The starting design is a 67-residue minibinder modelled against a bacterial DUF2914 domain-containing protein. It lays its first strand alongside a target strand and rests two helices on the neighbouring surface. All structures and changes in binding described here come from computation, and none has been checked by experiment.

Target sequence: MRPGKKTILVQAVMCEGVQNYSPVNPAVVFSIDSGSGKISCFTAFDPVAKKMFILHNWFHQGRIVTRKKLSLKPPKWSTFSSIQLREMDKGPWSIEISDPRGKIFKTLRFSITD

Starting design: GKKVRRKKNFEFSEKELFAFLSQFNKKAAKKFIKYLKKKKAYDKKGGIFRITAKQMMKFQDFLDAEQ

Modelled complex:
Amino acid sequence: MRPGKKTILVQAVMCEGVQNYSPVNPAVVFSIDSGSGKISCFTAFDPVAKKMFILHNWFHQGRIVTRKKLSLKPPKWSTFSSIQLREMDKGPWSIEISDPRGKIFKTLRFSITD
Amino acid sequence: GKKVRRKKNFEFSEKELFAFLSQFNKKAAKKFIKYLKKKKAYDKKGGIFRITAKQMMKFQDFLDAEQ
């Protein structure tokens, strides 16, 4: 494929983790036991037109928690970010997947429950 | 063992399911419930939806349609 003008998001999921560049147990709802645990946002782009950055912007109940800056490289690229969740982090979450200029590729929504 | 795990299975009354999904998007929730009824994930006698993690993942498609 010739490098084009567009970088295209082809997969975006929340998951328990990432192994061998693949999401493990993707879902929309996750439970949390007492203590803390990790959750991941996996994104894959195909094609990637040129070397660039993207952001995973993590929101809890509509408020920004963290922004994770991630590199993409041609011709296609998968990447992920993770956060540690605690008991206080239950409820609705969203991830904005964006470029550095603020253009949104997609917003994922998920929930953390008991 | 893992502290954060996907919920594999769900059991909701229609009211409970609507309330849960409406936290994200009310229109998407209505459409998804209609979809689940067509897919027979709904036990009419008991008024209960029994939903797998895979079926719940389909809700993201309904959310995408409402962006």
């Amino acid at each position: 494929m010739r490098p084009g003008k567009k970088t295209i998001l082809v997969q975006a999921v929340m998951c328990e983790g990432v192994q061998n560049y693949s999401p493990v147990n993707p879902a929309v709802v996750f439970s949390i036991d007492s203590g803390s645990g990790k959750i991941s946002c996996f994104t894959a782009f195909d094609p990637v037109a040129k070397k660039m950055f993207i952001l995973h912007n993590w929101f809890h109940q509509g408020r920004i928690v963290t922004r994770k800056k991630l590199s993409l490289k041609p011709p296609k690229w998968s990447t992920f970010s993770s956060i540690q969740l605690r008991e206080m982090d239950k409820g609705p979450w969203s991830i904005e997947i964006s470029d550095p200029r603020g253009k949104i590729f997609k917003t994922l929504r998920f929930s953390i429950t008991d | 063992g893992k502290k954060v795990r996907r919920k594999k299975n769900f059991e909701f009354s229609e009211k409970e399911l609507f309330a849960f999904l409406s936290q994200f998007n009310k229109k998407a929730a209505k459409k998804f419930i209609k979809y689940l009824k067509k897919k027979k994930a709904y036990d009419k006698k008991g008024g209960i939806f029994r939903i797998t993690a895979k079926q719940m993942m389909k809700f993201q498609d309904f959310l995408d349609a409402e962006q």

Binder R5 and K7 pair through their backbones with target S31 and V29, while binder V4 lies against target F30, I32 and G37. From the first helix, F20 and F24 cover target V29, P92 and R109 to S111. The third helix runs from M57, on target P26 and A27, to D64, which forms a salt bridge with target K106. All mutations are in the binder.

The first step is K2H/M57V. K2 only grazes target D33, whereas M57 rests on the target's P26 and A27. Computed binding goes down sharply, and the variant has no reliable pose. Valine may be too short to replace methionine on this loop, but the two mutations cannot be separated.

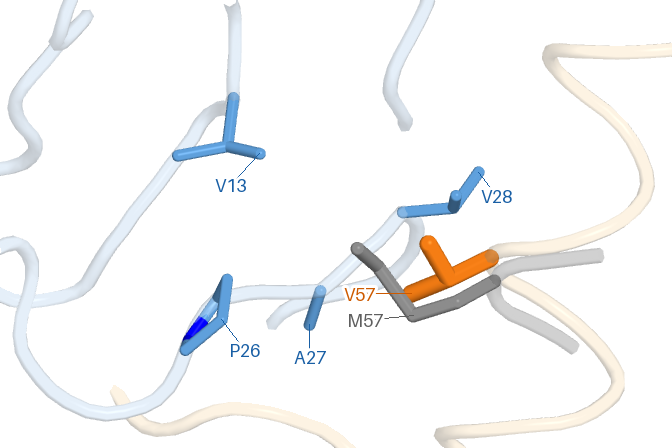
M57V near target V13, P26, A27 and V28, with the old side chain in gray, the new one in orange and target residues in blue. Throughout, dashed lines are the polar contacts of just the one model drawn; the description keeps to bonds found in a majority of the models.

L63A trims a third-helix leucine that lies against target R109. The calculation strongly favors it, and it becomes the best design so far. Alanine still touches R109, and binder K2 and V4 gain backbone hydrogen bonds with target K38, although binder Q60 loses its bond to target T107. A smaller side chain probably lets the helix settle more comfortably over the arginine.

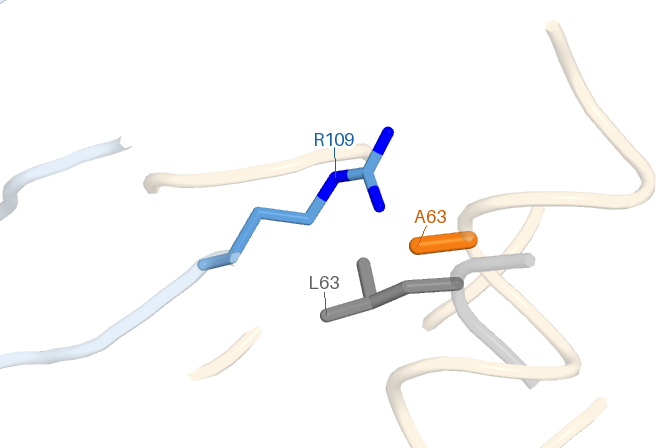
L63A beside target R109.

On this background, F20M/F59W changes a ring that covers target V29 and S111 and another with no lasting target contact. The variant ranks far worse and cannot be placed with confidence. Flexible methionine may fill the site less well than a flat ring, or tryptophan may disturb the third helix.

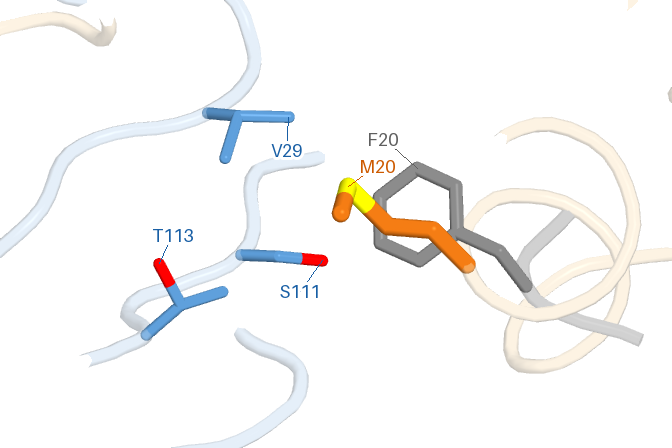
F20M with target V29, S111 and T113.

In R6A/Q23Y, the original arginine lies across target N25, A27 and F30 and bonds through its backbone to target E16, while the glutamine just brushes target P92. The pair is expected to reduce affinity. Y23 now sits on P92, but A6 no longer reaches A27, and the binder's backbone bonds with target K38 disappear. Lost coverage along the strand may outweigh what the tyrosine adds.

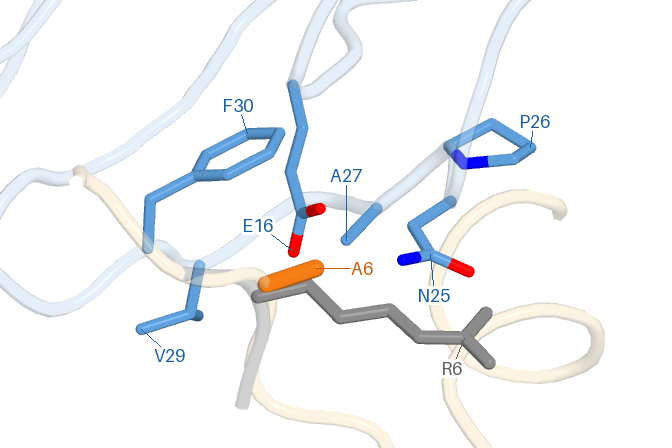
R6A among target E16, N25, P26, A27, V29 and F30.

F10V/Q60N shortens two side chains: F10 touches target V29, and Q60 lies on target L108 and R109 and bonds to the R109 backbone. Computed binding goes up, and both mutations are carried forward. V10 still meets V29, while N60 keeps the bond to R109 and adds another from its own backbone. The K38 pairing is lost, but binder R6 bonds to the backbone of target P26, binder A53 meets target A27, and binder D61 forms a salt bridge with target K106. The third helix may be seated more closely, though neither mutation can be credited alone.

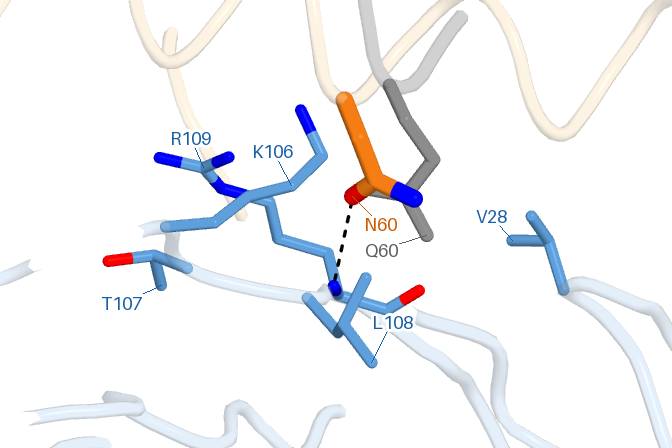
Q60N with target V28, K106, T107, L108 and R109.

Q23Y/F59W places large rings at Q23, which now rests on target P92, and at F59, which makes no steady contact. This variant is expected to be a weaker binder. Y23 reaches the backbone of target Q61 and G62, and W59 only skims target V28 and R109. Binder F24 and A53, however, lose touch with target F110 and A27 respectively, suggesting that the added bulk shifts the helices.

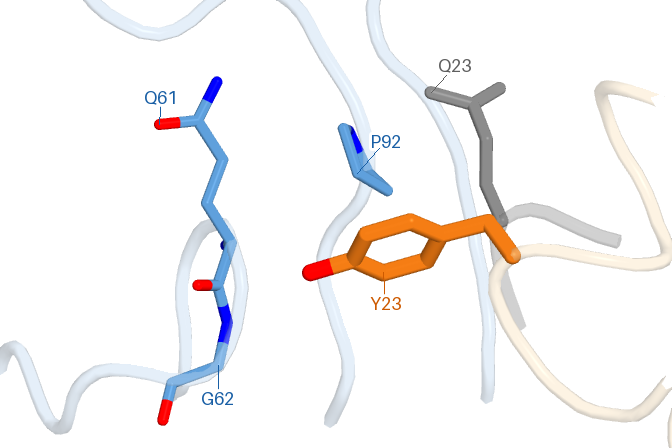
Q23Y near target Q61, G62 and P92.

R6V replaces only the arginine that spans target N25, A27 and F30 and bonds to the P26 backbone. It ranks worse. Valine keeps the packing and the backbone bond to target E16, but cannot make the bond to P26. Together with the earlier alanine variant, this suggests that the site suits a long side chain with a polar tip.

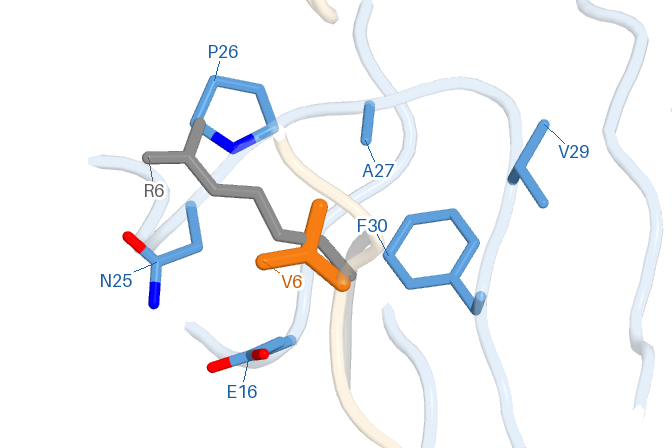
R6V with target E16, N25, P26, A27, V29 and F30.

F20I exchanges the ring over target V29 and S111 for a branched aliphatic group. Computed binding falls steeply. I20 leaves V29 and hardly reaches S111. Since this mutation is made alone, it indicates that hydrophobicity is not enough here, and that the reach and flat shape of phenylalanine probably matter.

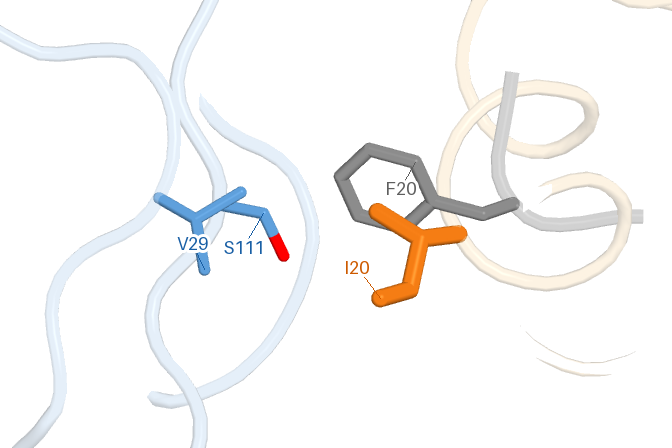
F20I next to target V29 and S111.

The step V4D/M57V alters V4, which nestles among target F30, I32 and G37 to I39, and M57, which covers target P26 to V28. The calculation strongly disfavors it and finds no dependable pose. A carboxylate is likely to be costly in so hydrophobic a site, although M57V, common to this and an earlier poorly ranked pair, may also contribute.

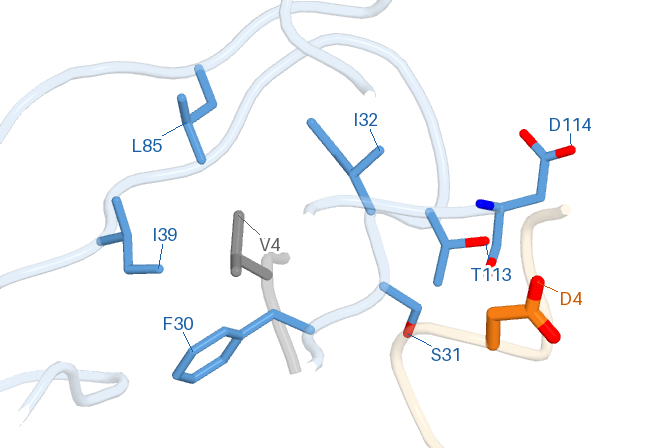
V4D, with the variant laid onto the earlier design's pose, near target F30, S31, I32, I39, L85, T113 and D114.

V4I/R5Q enlarges the same valine and replaces its neighbour, which pairs with target S31 and forms a salt bridge with target D33. Computed binding is essentially unchanged, so neither mutation is kept. I4 reaches target L85 but leaves K38 and I39, and Q5 keeps the backbone bonds while losing the salt bridge. The effects may be small, or they may cancel.

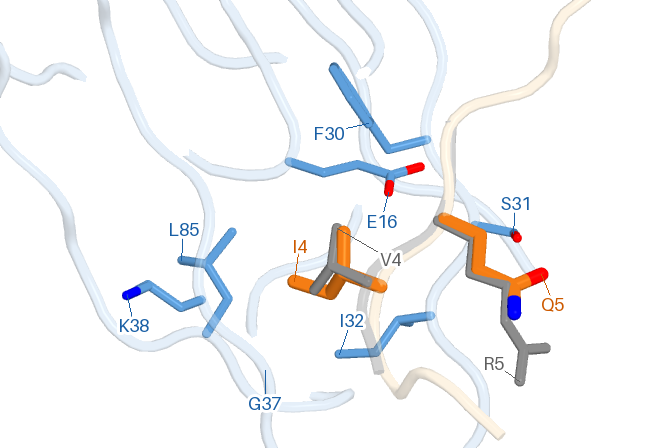
V4I and R5Q with target E16, F30, S31, I32, G37, K38 and L85.

K7Y/A63D changes the lysine that pairs with and leans on target V29, and the alanine against target R109. Affinity is expected to drop greatly, and no trustworthy pose emerges. Aspartate might seem a natural partner for arginine, but it could crowd this close contact; equally, tyrosine could obstruct the strand pairing.

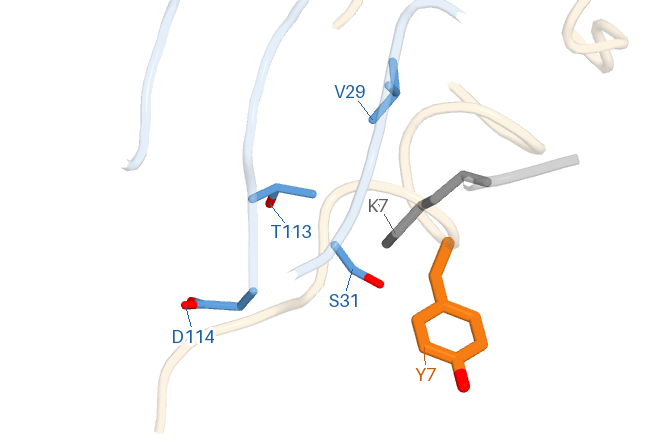
K7Y, with the variant laid onto the earlier design's pose, near target V29, S31, T113 and D114.

V4I/K40G revisits the valine on the target's F30 and I32 patch, together with a loop lysine that makes no regular target contact. The pair is expected to enhance affinity and becomes the best design so far. I4 again extends to target L85, while G40 stays off the interface. Isoleucine may fill the patch better and glycine may relax the loop, but because V4I gave no net gain with R5Q, the contacts do not settle the cause.

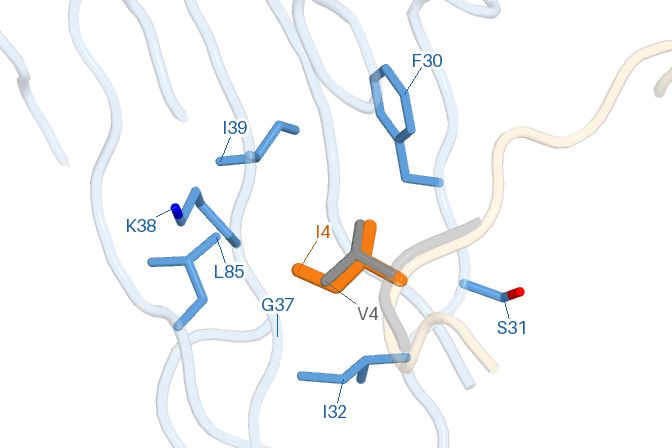
V4I among target F30, S31, I32, G37, K38, I39 and L85.

F20W/D64E enlarges both the ring on target V29 and S111 and the aspartate bridging target K106 and R109. The result is expected to be a much weaker binder. W20 keeps its packing and adds a hydrogen bond to S111, but E64 forms neither salt bridge, and binder D61 also loses K106. Either larger side chain could displace the third helix from these basic residues.

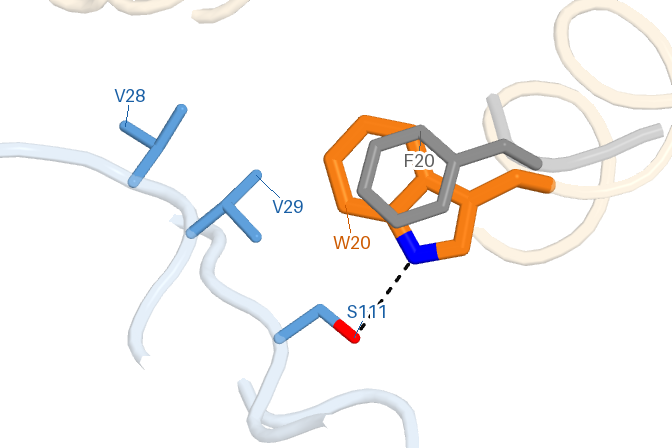
F20W with target V28, V29 and S111.

With K2H/A63Q, the residues replaced are the lysine at the fringe of target D33 and the alanine on target R109. The variant ranks much worse. H2 lies on target G35, Q63 has no stable contact, and binder Q23 and F24 part from target P92 and F110 respectively. This fits a preference for a small residue at position 63, although K2H may share the responsibility.

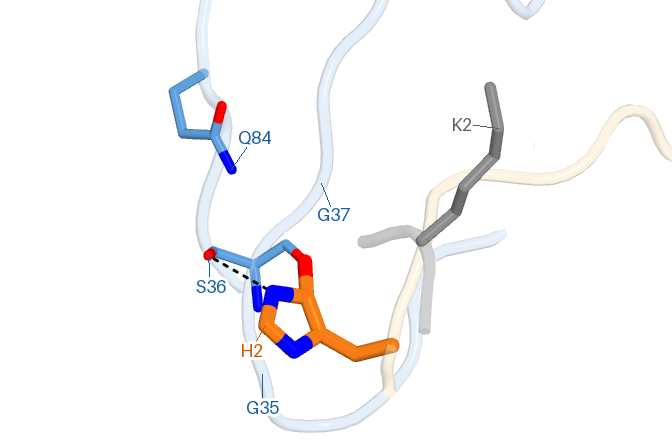
K2H, with the old binder laid onto the new pose, near target G35, S36, G37 and Q84.

K3Q alters a loop residue whose backbone pairs with target D33. It ranks about level and is not retained. Q3 loses the pairing and only brushes the surrounding target residues, suggesting that this end of the interface contributes little.

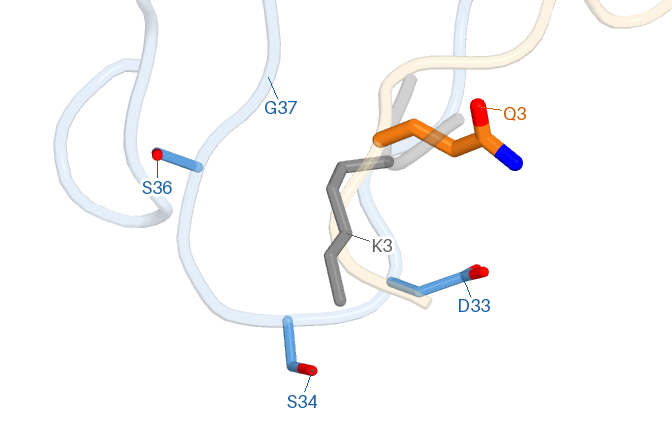
K3Q near target D33, S34, S36 and G37.

N60E/Q67E puts acidic groups in place of N60, which lies on target L108 and bonds to R109, and the terminal Q67, which scarcely meets R109. It is heavily disfavored by the calculation. E60 gains a salt bridge with R109 and E67 makes no lasting contact, while binder A53 leaves target A27 and binder D61 loses target K106. The new charge pair apparently fails to compensate for a less well seated helix.

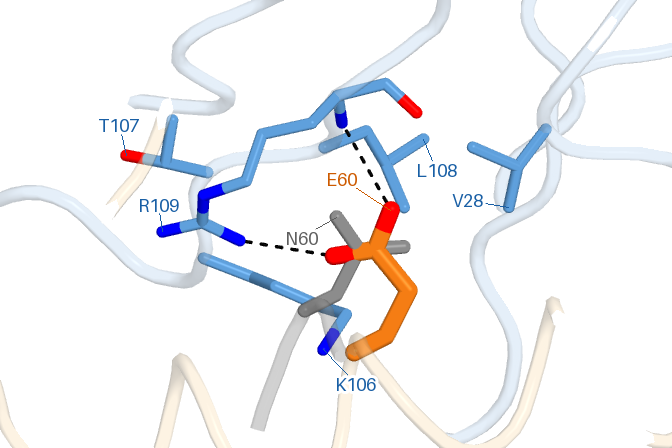
N60E with target V28, K106, T107, L108 and R109.

K3S puts a small polar residue in place of the lysine paired with target D33. Computed binding holds steady, and the lysine stays. S3 preserves the pairing and bonds to the backbone of target S34 and S36, so extra hydrogen bonds at this edge appear to bring little.

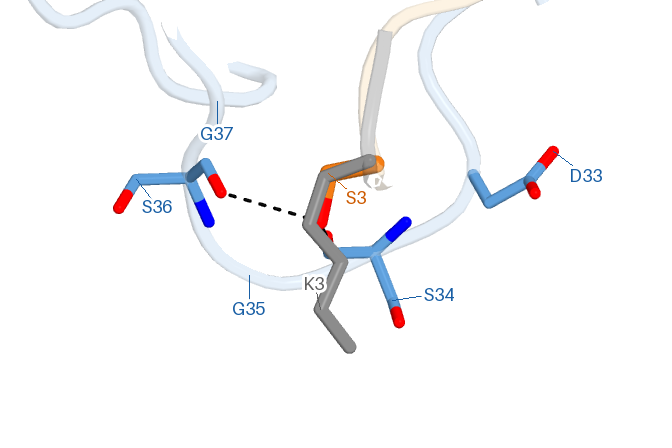
K3S with target D33, S34, G35, S36 and G37.

The best design overall carries V4I/F10V/K40G/Q60N/L63A. It ranks far better than the start and has a confidently predicted interface.

Final design: GKKIRRKKNVEFSEKELFAFLSQFNKKAAKKFIKYLKKKGAYDKKGGIFRITAKQMMKFNDFADAEQ

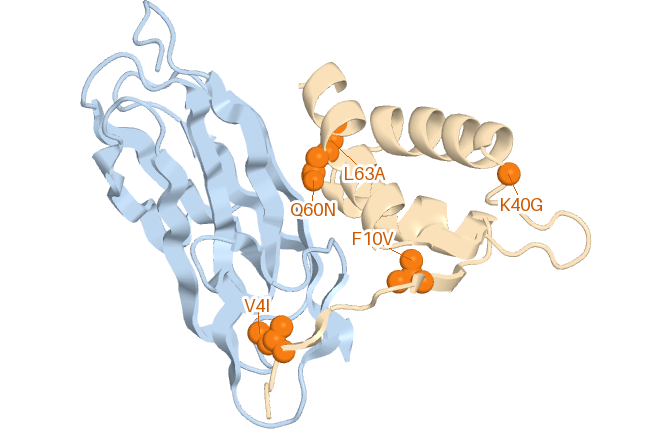
The whole final complex, with the target in pale blue, the binder in pale orange and the side chains that differ from the start as orange spheres.

The predictions favor a binder that pairs its backbone with target V29 and S31 and anchors both helices beside that strand. On the strand, binder position 4 suits isoleucine or valine against target F30 and I32, and position 6 suits arginine reaching to target P26, whereas position 3 is tolerant. On the first helix, phenylalanine is favored at position 20 over target V29 and S111, with F24, which was never varied, covering target P92, R109 and F110. Along the third helix, the favored arrangement is methionine at 57 on target P26 to V28, asparagine at 60 and alanine at 63 against target R109, and aspartates at 61 and 64 facing target K106.

The clearest things to avoid are isoleucine at position 20, valine at 6 and a return to leucine at 63, each of which is compared in isolation. Evidence from paired mutations also argues against a charge at 4, valine at 57, larger rings at 23 and 59, and glutamate at 60 or 64. In these models, a new hydrogen bond or salt bridge does not pay off when it comes at the expense of how the helices fit the target.